# Substitutions in a minibinder against ACR

The target was ACR from Rhodobacterales.

Target sequence: MPSLWSRLTQFVTAGAGAVVLSLSLSGAVAAETACNPDQISLRGPWGSAQFSIEIADTAEERAQGLMHRASMPRGAGMLFVYDYPQRTAFWMKNTLIPLDMLFIDKSGVVTHIHENAIPGDLTPIEGGDKVFAVLEINGGLAARYGMTEGTQTRHEIFSKFGAIWAC

Starting binder: NYPLELTEEEYEEAEEEAKKPSFQKAAAEIKEIKEKNGIVKESDLKRVAKKYGVDYKTFIKYLFYAR

Co-folded model of the target and the binder:
């Protein structure tokens, strides 16, 4: 006759160990995706907006920028990213489309807006002394949304120095 | 659309270069061209640099960082 104690041992061992391990591993999928790295969000007294972005975070990529582009989708932009806050100036060399430039500090706050930068204009556009990122969007959109200095932005890049609008 | 990225040494050079009378005259004329025409073209930069005897590459490089 099989003993009753051998069945009880099998039930206890199988039920406790397997359940605990399965629950622990499933928790790793709960990693939050609060920010899509391919998007930047903006908010202010004027409302909110979101753009699909390309990142330029190397000297070579920043030097290329949006040069030679015949057009850019209305909801698209380019986010220029520096390693550290620095003095920044931009120009429209080899740029075929009008752009709005939003100069952004290390916390994600827009500190200066240059509207309707003129295609091919080599006049210096001063961004300020403590620029960490620059968002370029189609010219006229900043005015259309009513974007102002003090606009808050959200993107994972701002976590490096303490984001005002965290992901 | 194109940032000019300078080292700390290049920033010091830009400030020193911007004090030169020939550079100041050239930069002032570029400002006048922008005010009059609404745009500054590469031909304007080349012409003005030549007029005041300023090296073109030096002029472009430091124009954006000169006060």
């Amino acid at each position: 006759m099989p003993s009753l104690w051998s069945r009880l041992t099998q039930f206890v061992t199988a039920g406790a160990g397997a359940v605990v391990l399965s629950l622990s591993l499933s928790g790793a999928v709960a990693a939050e995706t609060a920010c899509n790295p391919d998007q930047i969000s903006l908010r202010g007294p004027w409302g909110s907006a979101q753009f699909s972005i390309e990142i330029a975070d190397t000297a070579e990529e920043r030097a290329q920028g949006l040069m030679h582009r015949a057009s850019m989708p209305r909801g698209a932009g380019m986010l220029f990213v520096y390693d550290y806050p620095q003095r920044t100036a931009f120009w429209m060399k080899n740029t075929l489309i009008p752009l709005d430039m939003l100069f952004i500090d290390k916390s994600g706050v827009v500190t200066h807006i240059h509207e309707n930068a003129i295609p091919g204009d080599l006049t210096p556009i001063e961004g300020g002394d403590k620029v960490f990122a620059v968002l370029e969007i189609n010219g006229g959109l900043a005015a259309r949304y009513g974007m102002t200095e003090g606009t808050q932005t959200r993107h994972e890049i701002f976590s490096k120095f303490g984001a005002i609008w965290a992901c | 659309n194109y940032p000019l990225e300078l080292t700390e040494e290049e920033y010091e050079e830009a400030e020193e270069e911007a004090k030169k009378p020939s550079f100041q005259k050239a930069a002032a004329e570029i400002k006048e061209i922008k005010e009059k025409n609404g745009i500054v073209k590469e031909s304007d930069l080349k012409r003005v640099a030549k007029k005041y005897g300023v090296d073109y590459k030096t002029f472009i490089k430091y124009l954006f960082y000169a006060r």

All structures and outcomes here were computed, and none has been checked by experiment.

## Glutamate for Tyr11, arginine for Lys34

The first mutant put glutamate in place of Tyr11 and arginine in place of Lys34, and predicted binding dropped sharply. Tyr11 had rested against the target's Arg87 and hydrogen-bonded to its backbone, whereas glutamate made no lasting contact. Arg34 still touched the target's Thr123 but lost lysine's salt bridge to Asp121. Either loss could be responsible.

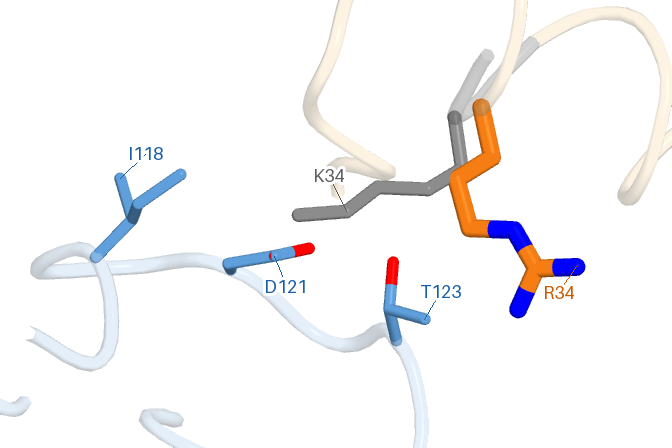
Arginine (orange) in place of Lys34 (gray), with the target's Ile118, Asp121 and Thr123 (blue). Only one of the repeated predictions is pictured each time, with dashes for its possible hydrogen bonds; a bond that most other predictions lack is treated as absent in the text.

## Leucine for Ala66

Leucine in place of Ala66 produced essentially unaltered binding in the prediction. This loop residue went from grazing the target's Arg87 to grazing its Glu126, so the extra hydrophobic surface apparently found little use. The starting binder remained the template, meaning the best design so far.

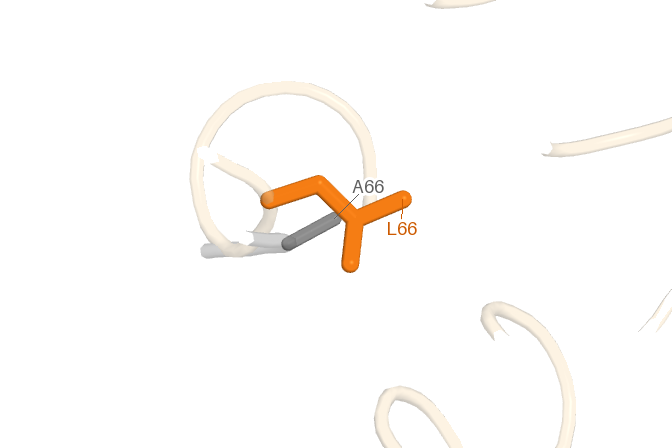
Leucine in place of Ala66, with no target residue close enough to draw.

## Lysine for Val40

Against the template, lysine in place of Val40 likely lost heavily on binding. Valine's backbone had hydrogen-bonded to the target's Asp121 and Leu122. The mutant could not be placed reliably on the target, leaving no contacts to interpret.

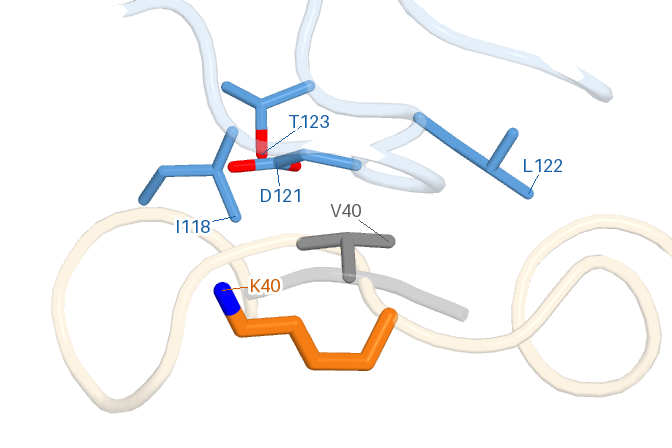
Lysine in place of Val40, with the target's Ile118, Asp121, Leu122 and Thr123.

## Tyrosine for Ile60

With tyrosine in place of Ile60, in the fourth helix, the modelled interaction was disfavored. Both side chains lay against the target's Trp91, and the binder's Leu4 gained contact with the target's Ala89, so the contacts do not explain the decline.

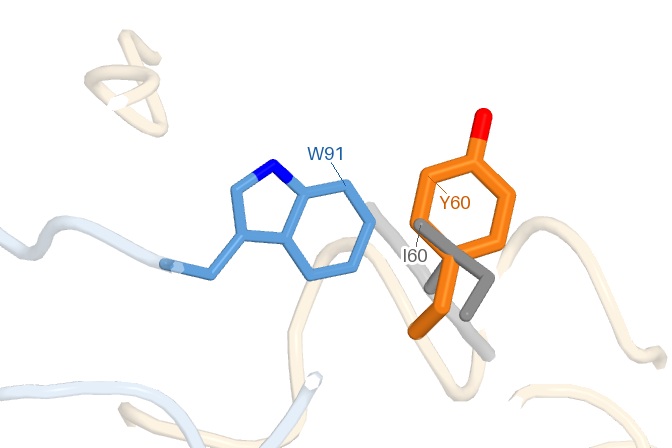
Tyrosine in place of Ile60, with the target's Trp91.

## Alanine for Glu42

Alanine in place of Glu42 was predicted to bind worse than the template. From the third helix, glutamate had leaned on the target's Leu122, which alanine scarcely reached. A charged side chain's carbon stem can cover a hydrophobic neighbor, and that may have mattered here.

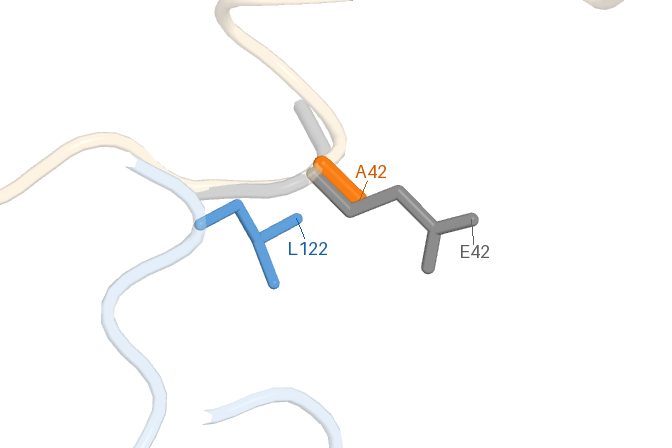
Alanine in place of Glu42, with the target's Leu122.

## Arginine for Val40

Arginine was tried in place of Val40, and computed binding fell steeply. Valine's backbone bonds vanished, and arginine only brushed the target's Ile118, Gly120 and Asp121. The binder's Ile39 took over the bond to the target's Leu122, while its Lys34 lost the Asp121 salt bridge, suggesting that the loop had slipped.

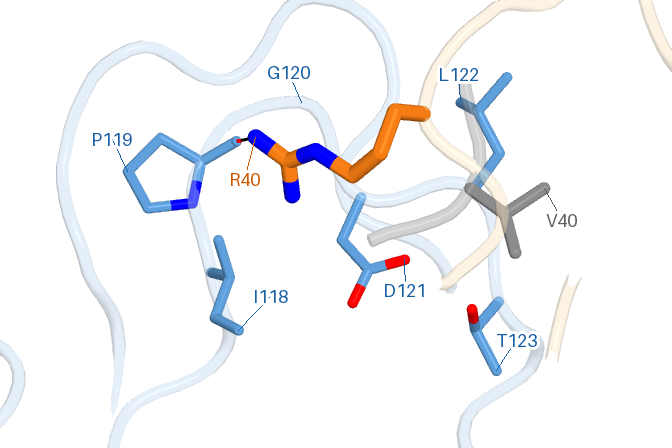
Arginine in place of Val40, with the target's Ile118 through Thr123.

## Alanine for Pro3

What alanine in place of Pro3 produced was tighter predicted binding. Proline had nestled against the target's Arg62, Phe80 and Phe90, while alanine touched Trp91 and made a backbone hydrogen bond with Ala89. Proline lacks an amide hydrogen, so restoring one may have allowed this pairing. The binder's Tyr2 also gained contact with the target's Arg62, Phe80 and Tyr82, though its Asn1 lost some packing. This mutant became the template.

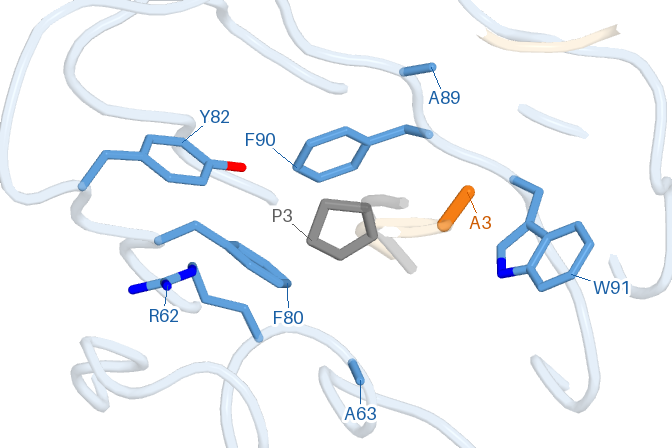
Alanine in place of Pro3, with target residues including Arg62, Phe80, Ala89 and Trp91.

## Tyrosine for Phe23

Against the new template, tyrosine in place of Phe23 likely won on binding. Neither residue, in the second helix, held any sustained contact with the target. The binder's Tyr2 gained a backbone bond with the target's Arg62, but how the added hydroxyl could cause that is unclear. The substitution was carried forward.

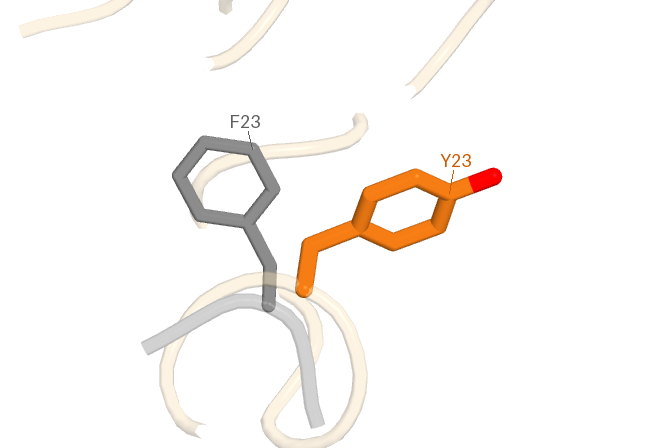
Tyrosine in place of Phe23, with no target residue close enough to draw.

## Glutamine for Asn1, lysine for Phe64

With glutamine in place of Asn1 and lysine in place of Phe64, the predicted interaction was strongly disfavored. Glutamine kept the backbone pairing with the target's Trp91 but lost hydrogen bonds to Thr95 and Glu136. Lysine gave up phenylalanine's contacts with the target's Trp91 and Pro124, rings that generally suit a hydrophobic partner. Neither substitution can be blamed alone.

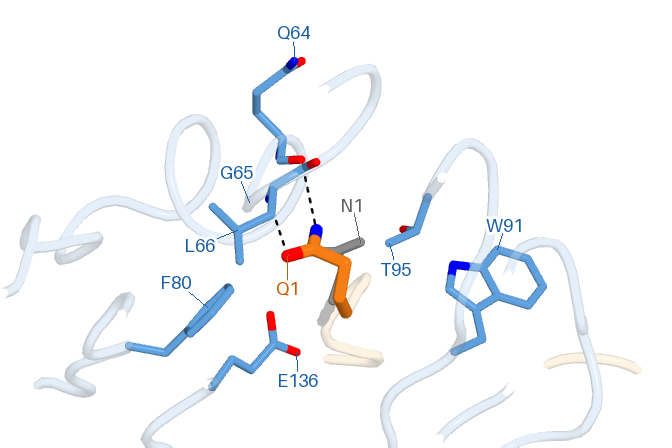
Glutamine in place of Asn1, with target residues including Leu66, Trp91, Thr95 and Glu136.

## Alanine for Val40

Compared with the template, alanine in place of Val40 came out worse in the prediction. The backbone bonds to the target's Asp121 and Leu122 survived, so they cannot explain it. Since lysine and arginine also fared poorly, valine's branched side chain may help shape this loop.

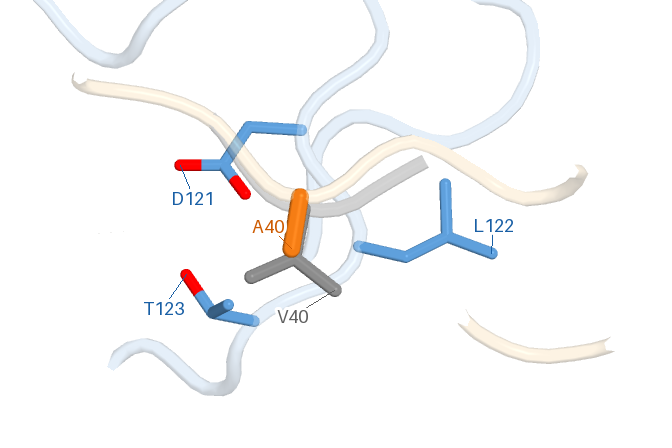
Alanine in place of Val40, with the target's Asp121, Leu122 and Thr123.

## Glutamine for Asn1, threonine for Ala3

This mutant tried glutamine in place of Asn1 and threonine in place of Ala3, and modelled binding dropped. Asparagine's hydrogen-bond network gave way to glancing contacts, and threonine lost alanine's hold on the target's Ala89 and Trp91. Between them, the binder's Tyr2 parted from the target's Arg62. The N-terminus seems to have loosened, through either substitution or both.

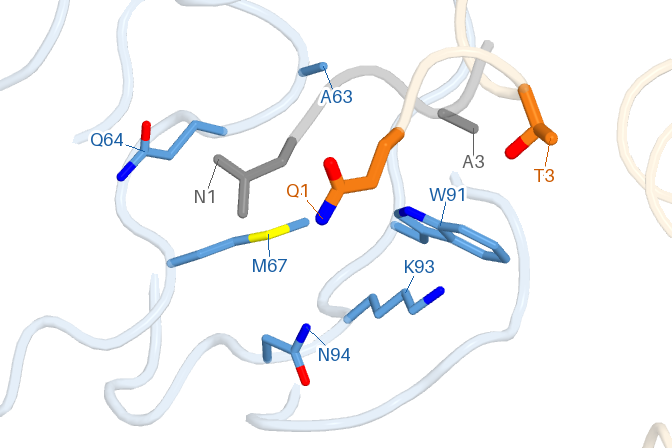
Glutamine and threonine in place of Asn1 and Ala3, with the old binder laid onto the new pose beside target residues including Ala63, Met67 and Trp91.

## Glutamine for Tyr2, tyrosine for Leu4

Glutamine in place of Tyr2, together with tyrosine in place of Leu4, produced tighter computed binding. Gln2 took over much of Asn1's role, hydrogen-bonding to the target's Glu136 and the backbones of Leu66 and Trp91, as well as Ala63. The binder's Ala3 moved into the old tyrosine's place against the target's Arg62 and Phe80.

Where Leu4 had made no lasting contact, Tyr4 paired with the backbone of the target's Ala89 and lay against Trp91. In effect the N-terminal segment had shifted by one residue, perhaps fitting this site more fully. Both substitutions joined the template.

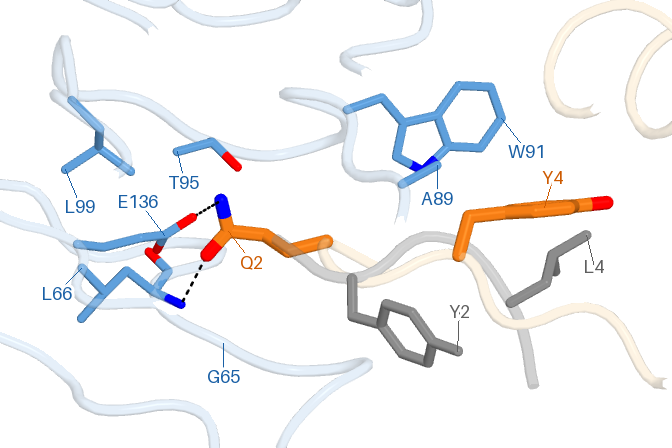
Glutamine and tyrosine in place of Tyr2 and Leu4, with target residues including Leu66, Ala89, Trp91 and Glu136.

## Serine for Glu5, phenylalanine for Tyr65

Against that template, serine in place of Glu5 with phenylalanine in place of Tyr65 likely lost by a wide margin. Short, neutral serine could not keep the salt bridge to the target's Arg62, and the N-terminal backbone bonds rearranged. Phenylalanine retained the backbone bond to the target's Arg87 and touched Ala89, making serine the likelier, though unproven, cause.

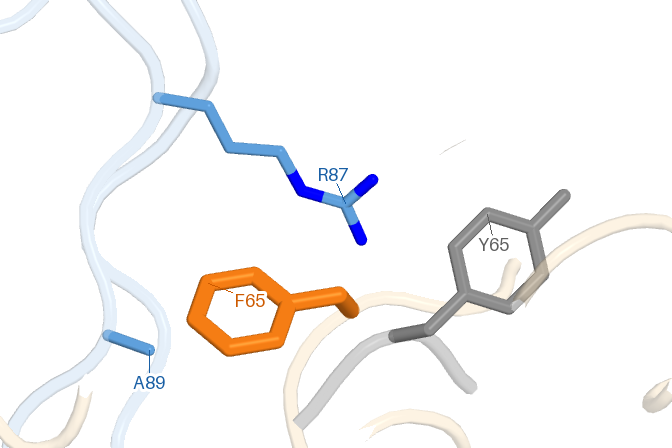
Phenylalanine in place of Tyr65, with the target's Arg87 and Ala89.

## Asparagine for Glu17, serine for Thr58

With asparagine in place of Glu17 and serine in place of Thr58, the modelled interaction was favored. These positions, in the first and fourth helices, had no persistent target contact before or after. The binder's Tyr11 and Glu42 even lost packing against the target, so the contacts leave the gain unexplained. Both substitutions were kept.

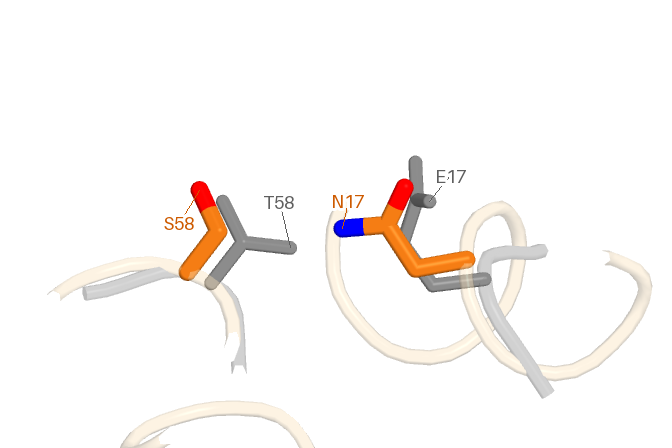
Asparagine and serine in place of Glu17 and Thr58, with no target residue close enough to draw.

## Alanine for Glu5

Alanine in place of Glu5 was predicted to bind far worse than the template. The salt bridge to the target's Arg62 disappeared, and the binder's Gln2 lost its backbone bond with the target's Ala63. Echoing the serine mutant, this single substitution suggests that the charge pair holds the N-terminus in position.

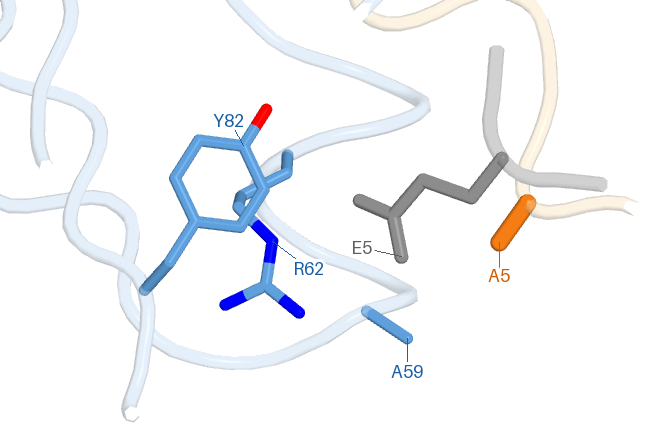
Alanine in place of Glu5, with the target's Ala59, Arg62 and Tyr82.

## Leucine for Tyr4

Leucine was tried in place of Tyr4, and predicted binding fell. Both residues paired with the target's Ala89 and touched Trp91, but an aromatic ring may suit tryptophan's flat surface better. This reversion indicated that Tyr4 itself contributed when Gln2 was present.

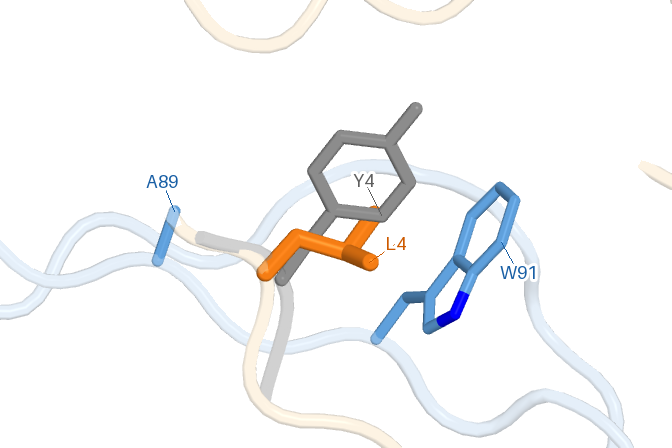
Leucine in place of Tyr4, with the target's Ala89 and Trp91.

## Tryptophan for Ala3, methionine for Ile60

Tryptophan in place of Ala3 and methionine in place of Ile60 produced much weaker computed binding. Position 3 left the target's Arg62 and Phe80 to pair with Ala89, while the binder's Gln2 lost its bond with the target's Ala63. Methionine still touched the target's Trp91. Tryptophan's bulk may have displaced the segment, though the substitutions were not tested separately.

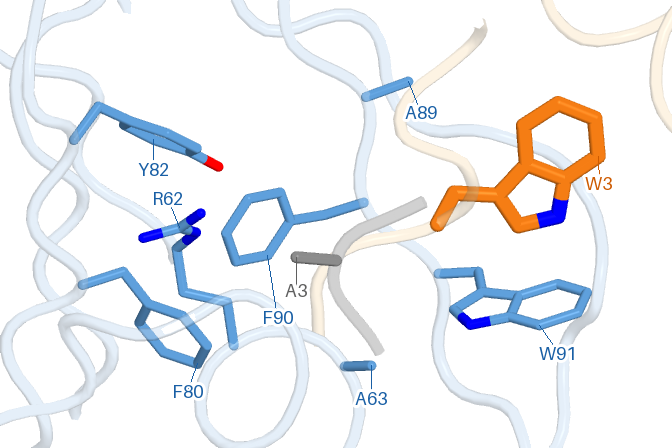
Tryptophan in place of Ala3, with target residues including Arg62, Phe80, Ala89 and Trp91.

## The resulting design

The best design carried Gln2, Ala3, Tyr4, Asn17, Tyr23 and Ser58. It was predicted to bind far better than the starting binder, with a confidently modelled interface.

Final binder: NQAYELTEEEYEEAEENAKKPSYQKAAAEIKEIKEKNGIVKESDLKRVAKKYGVDYKSFIKYLFYAR

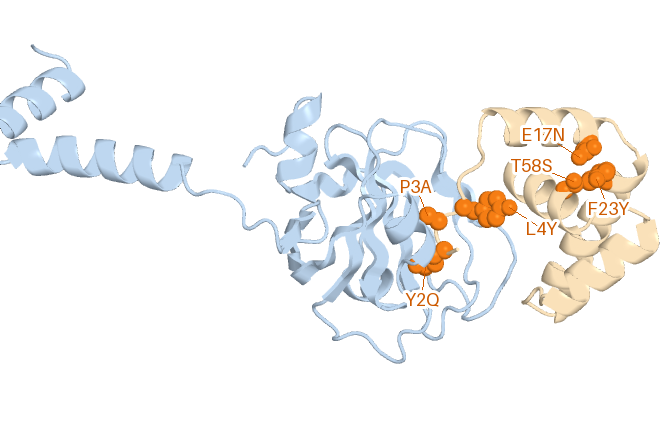
The final complex, with the target pale blue, the binder pale orange and the side chains that differ from the start as orange spheres.

## What ACR wants from a binder

The predictions favor an N-terminal segment whose backbone pairs with the target's Arg62, Ala63, Ala89 and Trp91. In the best arrangement, glutamine at binder position 2 reached the target's Glu136, a small residue at 3 sat against Phe80 and Phe90, an aromatic at 4 met Trp91, and glutamate at 5 formed a salt bridge with Arg62.

They also favor a hold on the target's loop from Asp121 to Thr123, through the binder's Lys34, Ile39, Val40 and Leu45, with valine preferred to every replacement tried at 40. The binder's hydrophobic Ile60 and Phe64 covered the target's Trp91. Tyr23 and the pair of Asn17 and Ser58 helped without steady contact, for reasons that remain unclear.

On the binder, the predictions argue against removing the charge at position 5, replacing Val40, and using proline at 3, alanine at 42 or tyrosine at 60. Bulk at 3 and charge at 64 also look unfavorable, though each was tried only alongside another substitution.